Client: The target is an aminoglycoside adenylyltransferase from Actinomycetes: MDPDLQLRAISEIVRASGAGLWLRGGWAMDFYLGEVTRPHLDIDFFCRDTDADRIVGALRGLGYRDVPGRAPAGLQHDLESPAGLDVQVTLLGEDADRCPTVPAGPYAGTRWPADLLAGAPGRIGAVSCPIVSPRAQIEIKEMMPVWVPGLARREKDRRDIALLRAAMVARKITPGRDANPGTMGA

The starting design is a 91-residue minibinder: MSELERKMSKEEFKELAEKSIDEILKEARERGLTEEQVKEIEEASKYFLNQLLSYYADEPEMTKQQLENFREGLRKEMEKKFEKFEKERKQ

This is the structural model for those sequences.
């Protein structure tokens, strides 16, 4: 899939839906790093279950259509654009400590990383979008093969974790790196 | 082994994985689990299948090795639930 088409789609989705969407997966990593690092087959978001009707309605307003989902009801929306872009919206609950959770089914209440939604937005060029925090991205990549039975660790996950860690270290050394250089230089 | 490296579409993978889930549900019924317990096994199995498919979302194809790893891991995980439910019934 053409990365420029997907970047335009992300921009349109964020603008149409307003607040309450966070990129996850490969696009979230690229938005943290500031560049497209590889092709992506789909665009993945989190949203809170309480925002799902509004956000999915915005996607339908852009022409997205529901695709029969893989997950039990209440966990995820799968949609496809008129251009054939696949978009997934994974739903989050929240527990008494305000930690994001699985919202439904036999694993309802299971926690995602507590800082899942706590990071700054990411950016590629002129497109900005909220993203899963880089620390939470690392935890998810490290733990998915542990959480899901029979899932084998991929070499690309090791590479992604290394890139995220290196970028996090660099930002601690130069904290203005994510901002417009002119504003930090002032 | 070249057979384990054989590639398949995501759709074929999902169909074969769901067939494996159906086999687990049949076994659950044969072991005397209630329909409510079988439903829980089904929902847990489908939850894990969705997590796996999300993890491999950016892969264009799946392999037979990935299917066999999932089948074996899922069965091991659901066997724990079988044993738990059987123990609860006997109390």
């Amino acid at each position: 899939m053409d990365p420029d088409l997907q970047l335009r789609a992300i921009s349109e989705i964020v603008r149409a839906s307003g607040a309450g969407l966070w990129l996850r997966g490969g696009w979230a990593m690229d938005f943290y790093l500031g560049e497209v690092t590889r092709p992506h087959l789909d665009i993945d978001f989190f949203c809170r279950d309480t925002d799902a009707d509004r956000i999915v309605g915005a996607l339908r307003g852009l022409g997205y259509r529901d695709v029969p989902g893989r997950a039990p009801a209440g966990l995820q929306h799968d949609l496809e654009s008129p251009a054939g872009l696949d978009v997934q919206v994974t739903l989050l609950g929240e527990d008494a400590d305000r930690c994001p959770t699985v919202p439904a089914g036999p694993y309802a209440g299971t926690r995602w990383p507590a800082d899942l939604l706590a990071g700054a937005p990411g950016r590629i060029g002129a497109v900005s979008c909220p993203i899963v925090s880089p620390r939470a991205q690392i935890e998810i990549k490290e733990m998915m093969p542990v959480w899901v039975p029979g899932l084998a660790r991929r070499e690309k996950d090791r590479r992604d974790i290394a890139l995220l860690r290196a970028a996090m270290v660099a930002r601690k050394i130069t904290p203005g790196r994510d901002a417009n250089p002119g504003t930090m230089g002032a | 082994m070249s057979e384990l490296e054989r590639k398949m579409s995501k759709e074929e993978f999902k169909e074969l994985a769901e067939k494996s889930i159906d086999e687990i549900l049949k076994e659950a019924r044969e072991r005397g689990l209630t329909e409510e317990q079988v439903k829980e096994i089904e929902e847990a199995s489908k939850y894990f299948l969705n997590q796996l498919l999300s993890y491999y979302a950016d892969e264009p194809e799946m392999t037979k090795q990935q299917l066999e790893n999932f089948r074996e891991g899922l069965r091991k995980e659901m066997e724990k639930k079988f044993e738990k439910f059987e123990k609860e019934r006997k109390q």

Where do they meet?

Consultant: Mainly along binder helix 2, which lies against target loops around Arg70, Tyr107 and Val148 to Arg154. All structures and binding changes here are computed, not measured.

Client: What's p.Ser54Asn likely to do to binding?

Consultant: Likely enhance it. On helix 2, Ser54 only grazes target Arg70 and Gln76, whereas asparagine hydrogen-bonds to Gln76, probably thanks to its longer reach. This variant becomes the parent.

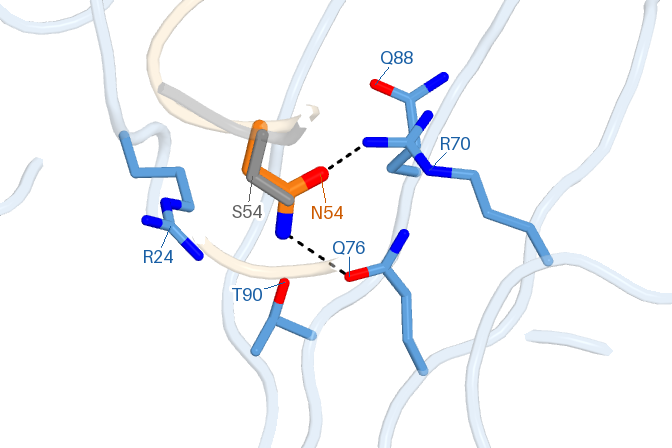
Binder p.Ser54Asn (old side chain gray, new orange) near target Arg70, Gln76 and Gln88 (blue). In every panel, a dashed line is a polar contact in that particular model; the text counts only contacts that most of the models share.

Client: Choose one label for p.Phe48Leu with p.Gly73Asn: beneficial, detrimental or neutral.

Consultant: Strongly detrimental, by prediction. Helix 2's Phe48 rests against target Tyr107, Val148 and Pro149; leucine reaches only Tyr107. Position 73, on helix 3, skims the target either way. Losing the broad ring may be responsible, but neither mutation is tested alone.

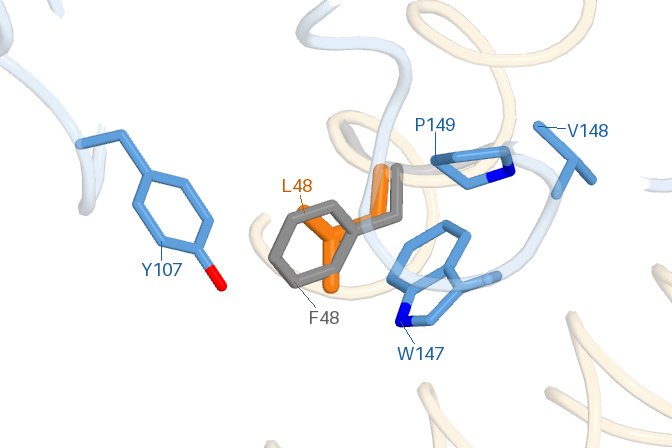
Binder p.Phe48Leu near target Tyr107, Val148 and Pro149.

Client: Does p.Glu35Pro with p.Leu52Phe weaken or strengthen the grip?

Consultant: It strengthens the predicted grip. Both sit in helix 2, where position 35 makes no lasting target contact. Leu52 meets only target Leu151, while phenylalanine also covers Val148 and Gly150. That wider nonpolar contact plausibly helps, though the proline may contribute. The new parent carries both, plus Asn54.

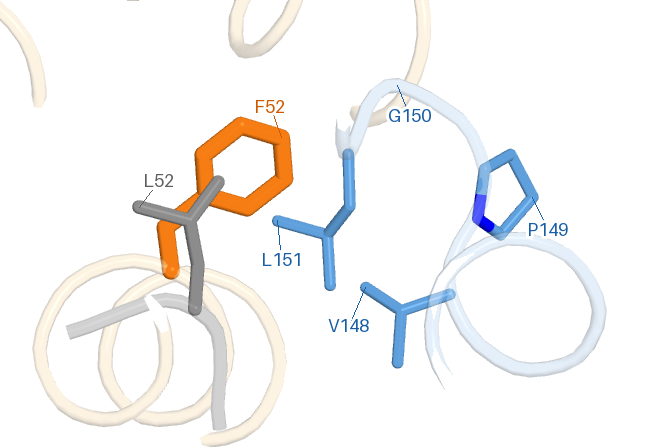
Binder p.Leu52Phe beside target Val148 to Leu151.

Client: Tell me whether the p.Ala57Gly variant gains or loses affinity.

Consultant: Neither; predicted affinity is about the parent's. This loop position only brushes target Leu41 and Asp42 with or without its methyl group. The parent stays.

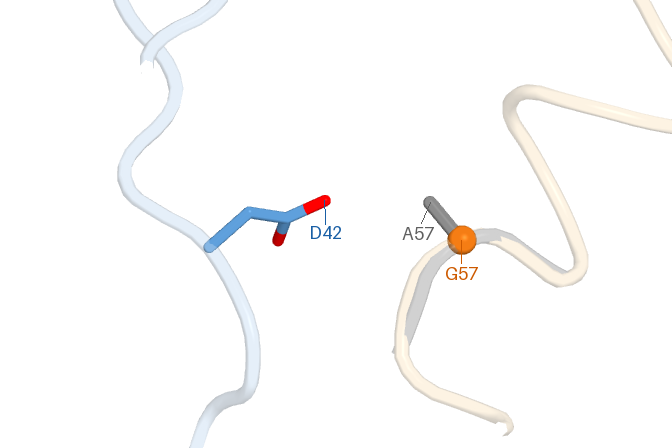
Binder p.Ala57Gly near target Asp42.

Client: What are p.Lys14Arg and p.Asn50Phe together likely to do?

Consultant: Likely nothing. On helix 1, arginine adds a hydrogen bond to the backbone of target Gly69. On helix 2, phenylalanine trades Asn50's hydrogen bond to target Gln76 for wider packing, including Pro72 and Leu75. Binder Asn54 also loses a bond to target Gln88, so gains and losses may cancel.

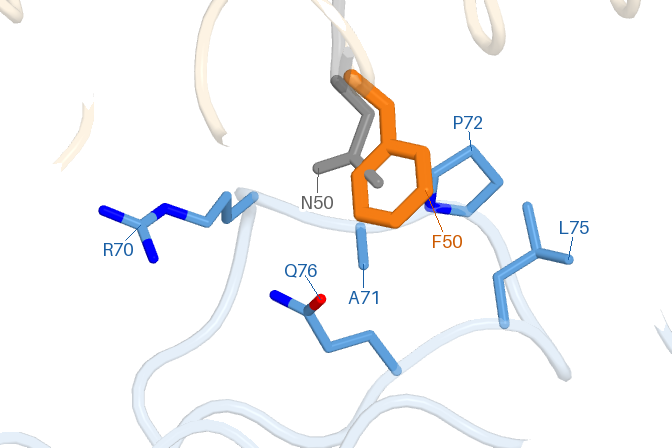
Binder p.Asn50Phe near target Ala71, Pro72, Leu75 and Gln76.

Client: Is p.Leu53Glu with p.Asp58Gln beneficial, detrimental or neutral?

Consultant: Neutral, as modelled. Helix 2's position 53 stops touching target Arg70. In the binder loop, glutamine lies against target Leu41, giving up Asp58's bond to that backbone and its salt bridges to Arg38 and Lys156. The contacts don't explain why this costs so little.

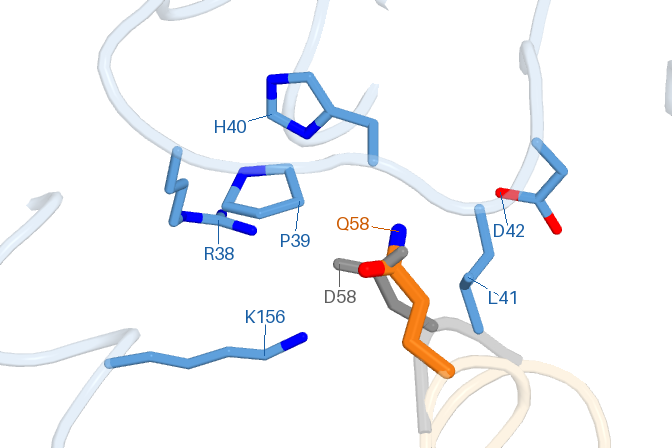
Binder p.Asp58Gln near target Arg38, Leu41 and Lys156.

Client: Does p.Glu18Arg with p.Ala57Gln loosen or tighten the hold?

Consultant: Neither, the computed hold is essentially unchanged. Helix 1's Arg18 just reaches target Gly69. Gln57 extends beyond alanine to press on target Asp42 and hydrogen-bond to Asp44. New polar contacts may only repay the cost of shedding water.

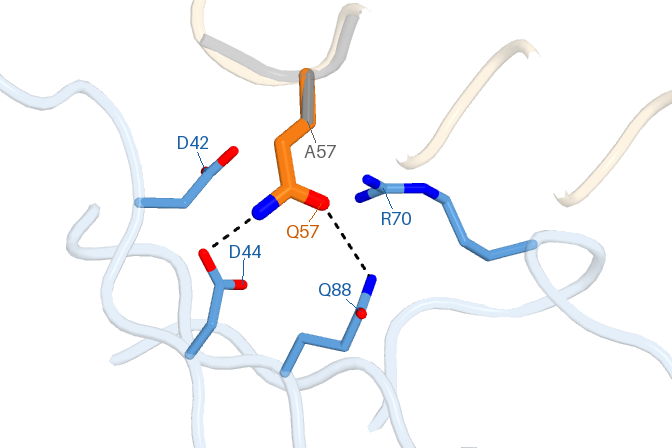
Binder p.Ala57Gln near target Asp42 and Asp44.

Client: Does the variant with p.Phe48Tyr and p.Tyr55Arg gain or lose affinity?

Consultant: It loses predicted affinity heavily. In the parent, helix 2's Tyr55 nestles against target Met144, Leu151 and Arg154, and Phe48 against Val148 and Pro149. Added charge or polarity may suit these largely nonpolar contacts poorly. However, the variant cannot be placed reliably, so its contacts are unknown, and neither mutation can be singled out.

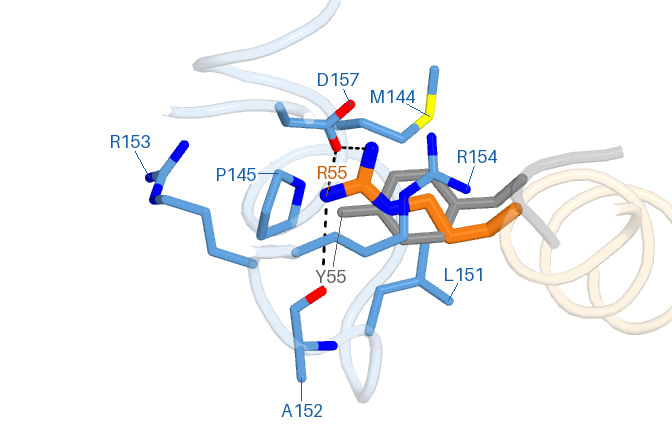
Binder p.Tyr55Arg with target Met144, Leu151, Arg154 and Asp157.

Client: What's the likely effect of p.Tyr47Phe with p.Tyr55Phe?

Consultant: Likely none. Phe55 loses tyrosine's side-chain hydrogen bonds to target Ala152, Arg154 and Asp157 but preserves the packing. Helix 2's Phe47 keeps target Leu75 and Tyr107 and adds Val102. The hydroxyls look dispensable here.

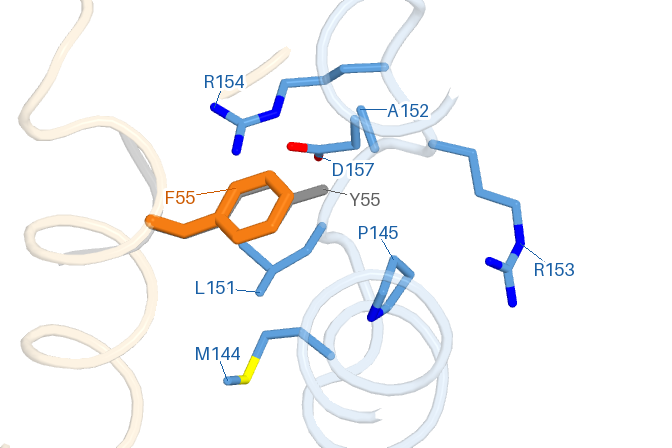
Binder p.Tyr55Phe near target Met144, Ala152, Arg154 and Asp157.

Client: Label p.Asn50Thr: beneficial, detrimental or neutral.

Consultant: Neutral, by prediction. Threonine still touches target Ala71 and swaps the hydrogen bond to Gln76 for one to Arg70's backbone, apparently an even exchange.

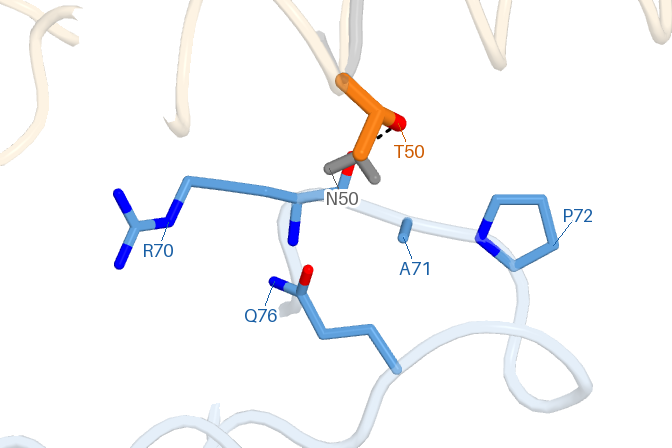
Binder p.Asn50Thr near target Arg70, Ala71 and Gln76.

Client: Does p.Tyr56Phe weaken or strengthen the grip?

Consultant: It greatly weakens the modelled grip. This helix 2 ring still meets target Leu151 and adds Arg154, but the hydrogen bond to Ala152's backbone disappears. Binder Phe48, Gln51 and Phe52 each lose a contact along the same target loop, suggesting the hydroxyl holds the helix in register.

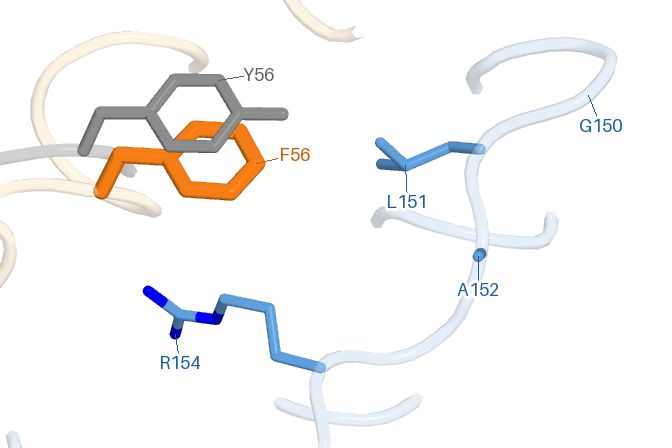
Binder p.Tyr56Phe near target Leu151, Ala152 and Arg154.

Client: Tell me whether p.Glu43Tyr gains or loses affinity.

Consultant: Neither; expected affinity stays level. Helix 2's Glu43 touches target Pro106. Tyrosine adds Pro72, Leu75, Ala104, Gly105 and a hydrogen bond to Ala73's backbone. Why that brings no benefit is unclear from the contacts.

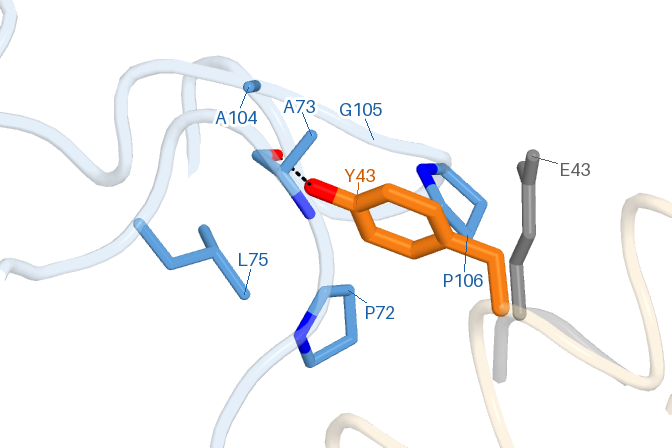
Binder p.Glu43Tyr near target Pro72, Ala73, Leu75 and Pro106.

Client: What's p.Ala44Ile with p.Glu77Ser likely to do to binding?

Consultant: Likely diminish it. On helix 2, isoleucine adds target Pro106 to alanine's contact with Tyr107, while helix 3's shorter Ser77 nearly lets go of target Pro149. Binder Tyr56 also loses its bond to target Ala152. Extra bulk might shift the helix, but either mutation could be responsible.

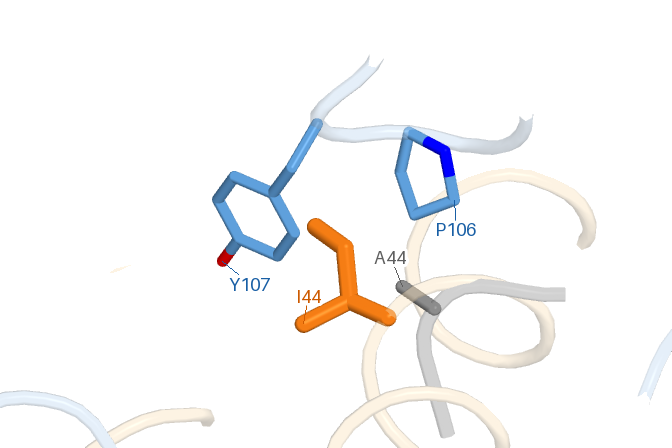
Binder p.Ala44Ile beside target Pro106 and Tyr107.

Client: Which label fits p.Tyr47Trp: beneficial, detrimental or neutral?

Consultant: Neutral, as computed. The larger ring stays on target Tyr107 and exchanges Leu75 for Val148, so this spot seems to accept various aromatics.

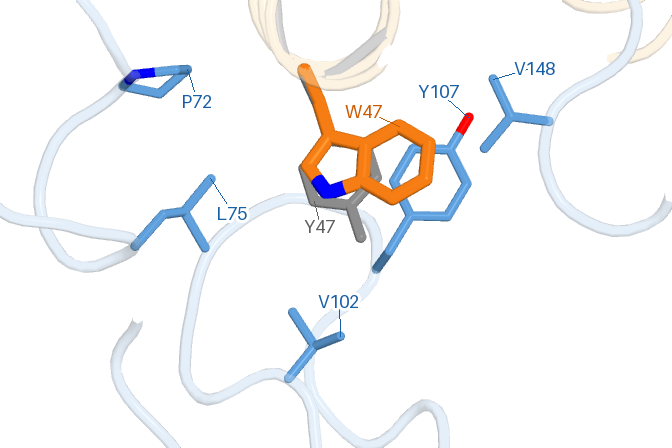
Binder p.Tyr47Trp near target Leu75, Tyr107 and Val148.

Client: Is the grip weaker or stronger with p.Asn54Glu?

Consultant: Neither, the predicted grip hardly changes. Glutamate keeps the hydrogen bond to target Gln88, loses the one to Gln76 and approaches the like-charged Asp44 and Asp78. Reaching one glutamine may suffice, though the contacts don't explain why the charge is tolerated.

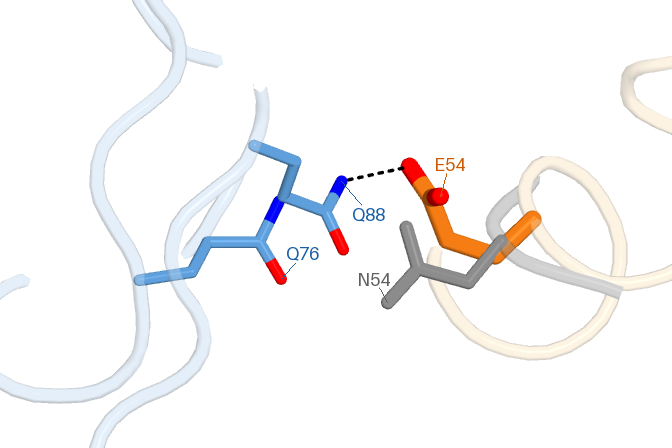
Binder p.Asn54Glu near target Gln76 and Gln88.

Client: Does the p.Pro60Lys variant gain or lose affinity?

Consultant: Neither; modelled affinity is about the same. In the binder loop, lysine leans on target Leu41, which proline only grazes, but a flexible chain there probably adds little.

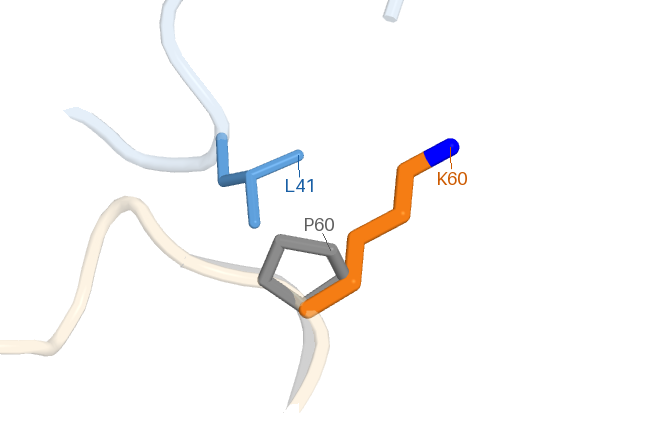
Binder p.Pro60Lys beside target Leu41.

Client: Which design comes out best overall?

Consultant: The parent carrying p.Glu35Pro, p.Leu52Phe and p.Ser54Asn. It is predicted to bind better than the starting design, with a confidently modelled interface: MSELERKMSKEEFKELAEKSIDEILKEARERGLTPEQVKEIEEASKYFLNQFLNYYADEPEMTKQQLENFREGLRKEMEKKFEKFEKERKQ

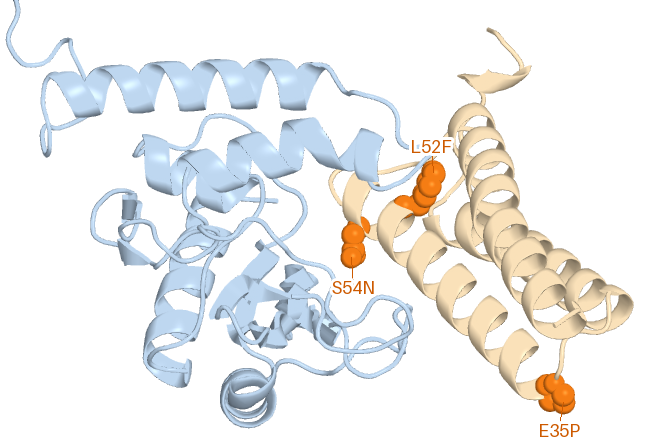
The final complex, with target pale blue, binder pale orange and mutated side chains as orange spheres.

Client: So what does this target want from a binder?

Consultant: The predictions favor a helix presenting aromatic rings at binder positions 48, 52, 55 and 56 to the target's Val148 to Arg154 loop. Position 56 prefers tyrosine, probably for its hydrogen bond to target Ala152, whereas 55 appears to accept phenylalanine. Support for the rings at 48, 52 and 55 comes only from paired mutations. At 54, they favor a polar side chain long enough to reach target Gln76 or Gln88.

Binder positions 43, 47, 50, 57 and 60 tolerate the substitutions tried, with no predicted gain even when contacts are added. The predictions argue against removing Tyr56's hydroxyl, and against pairing Leu48 with Asn73, Tyr48 with Arg55, or Ile44 with Ser77.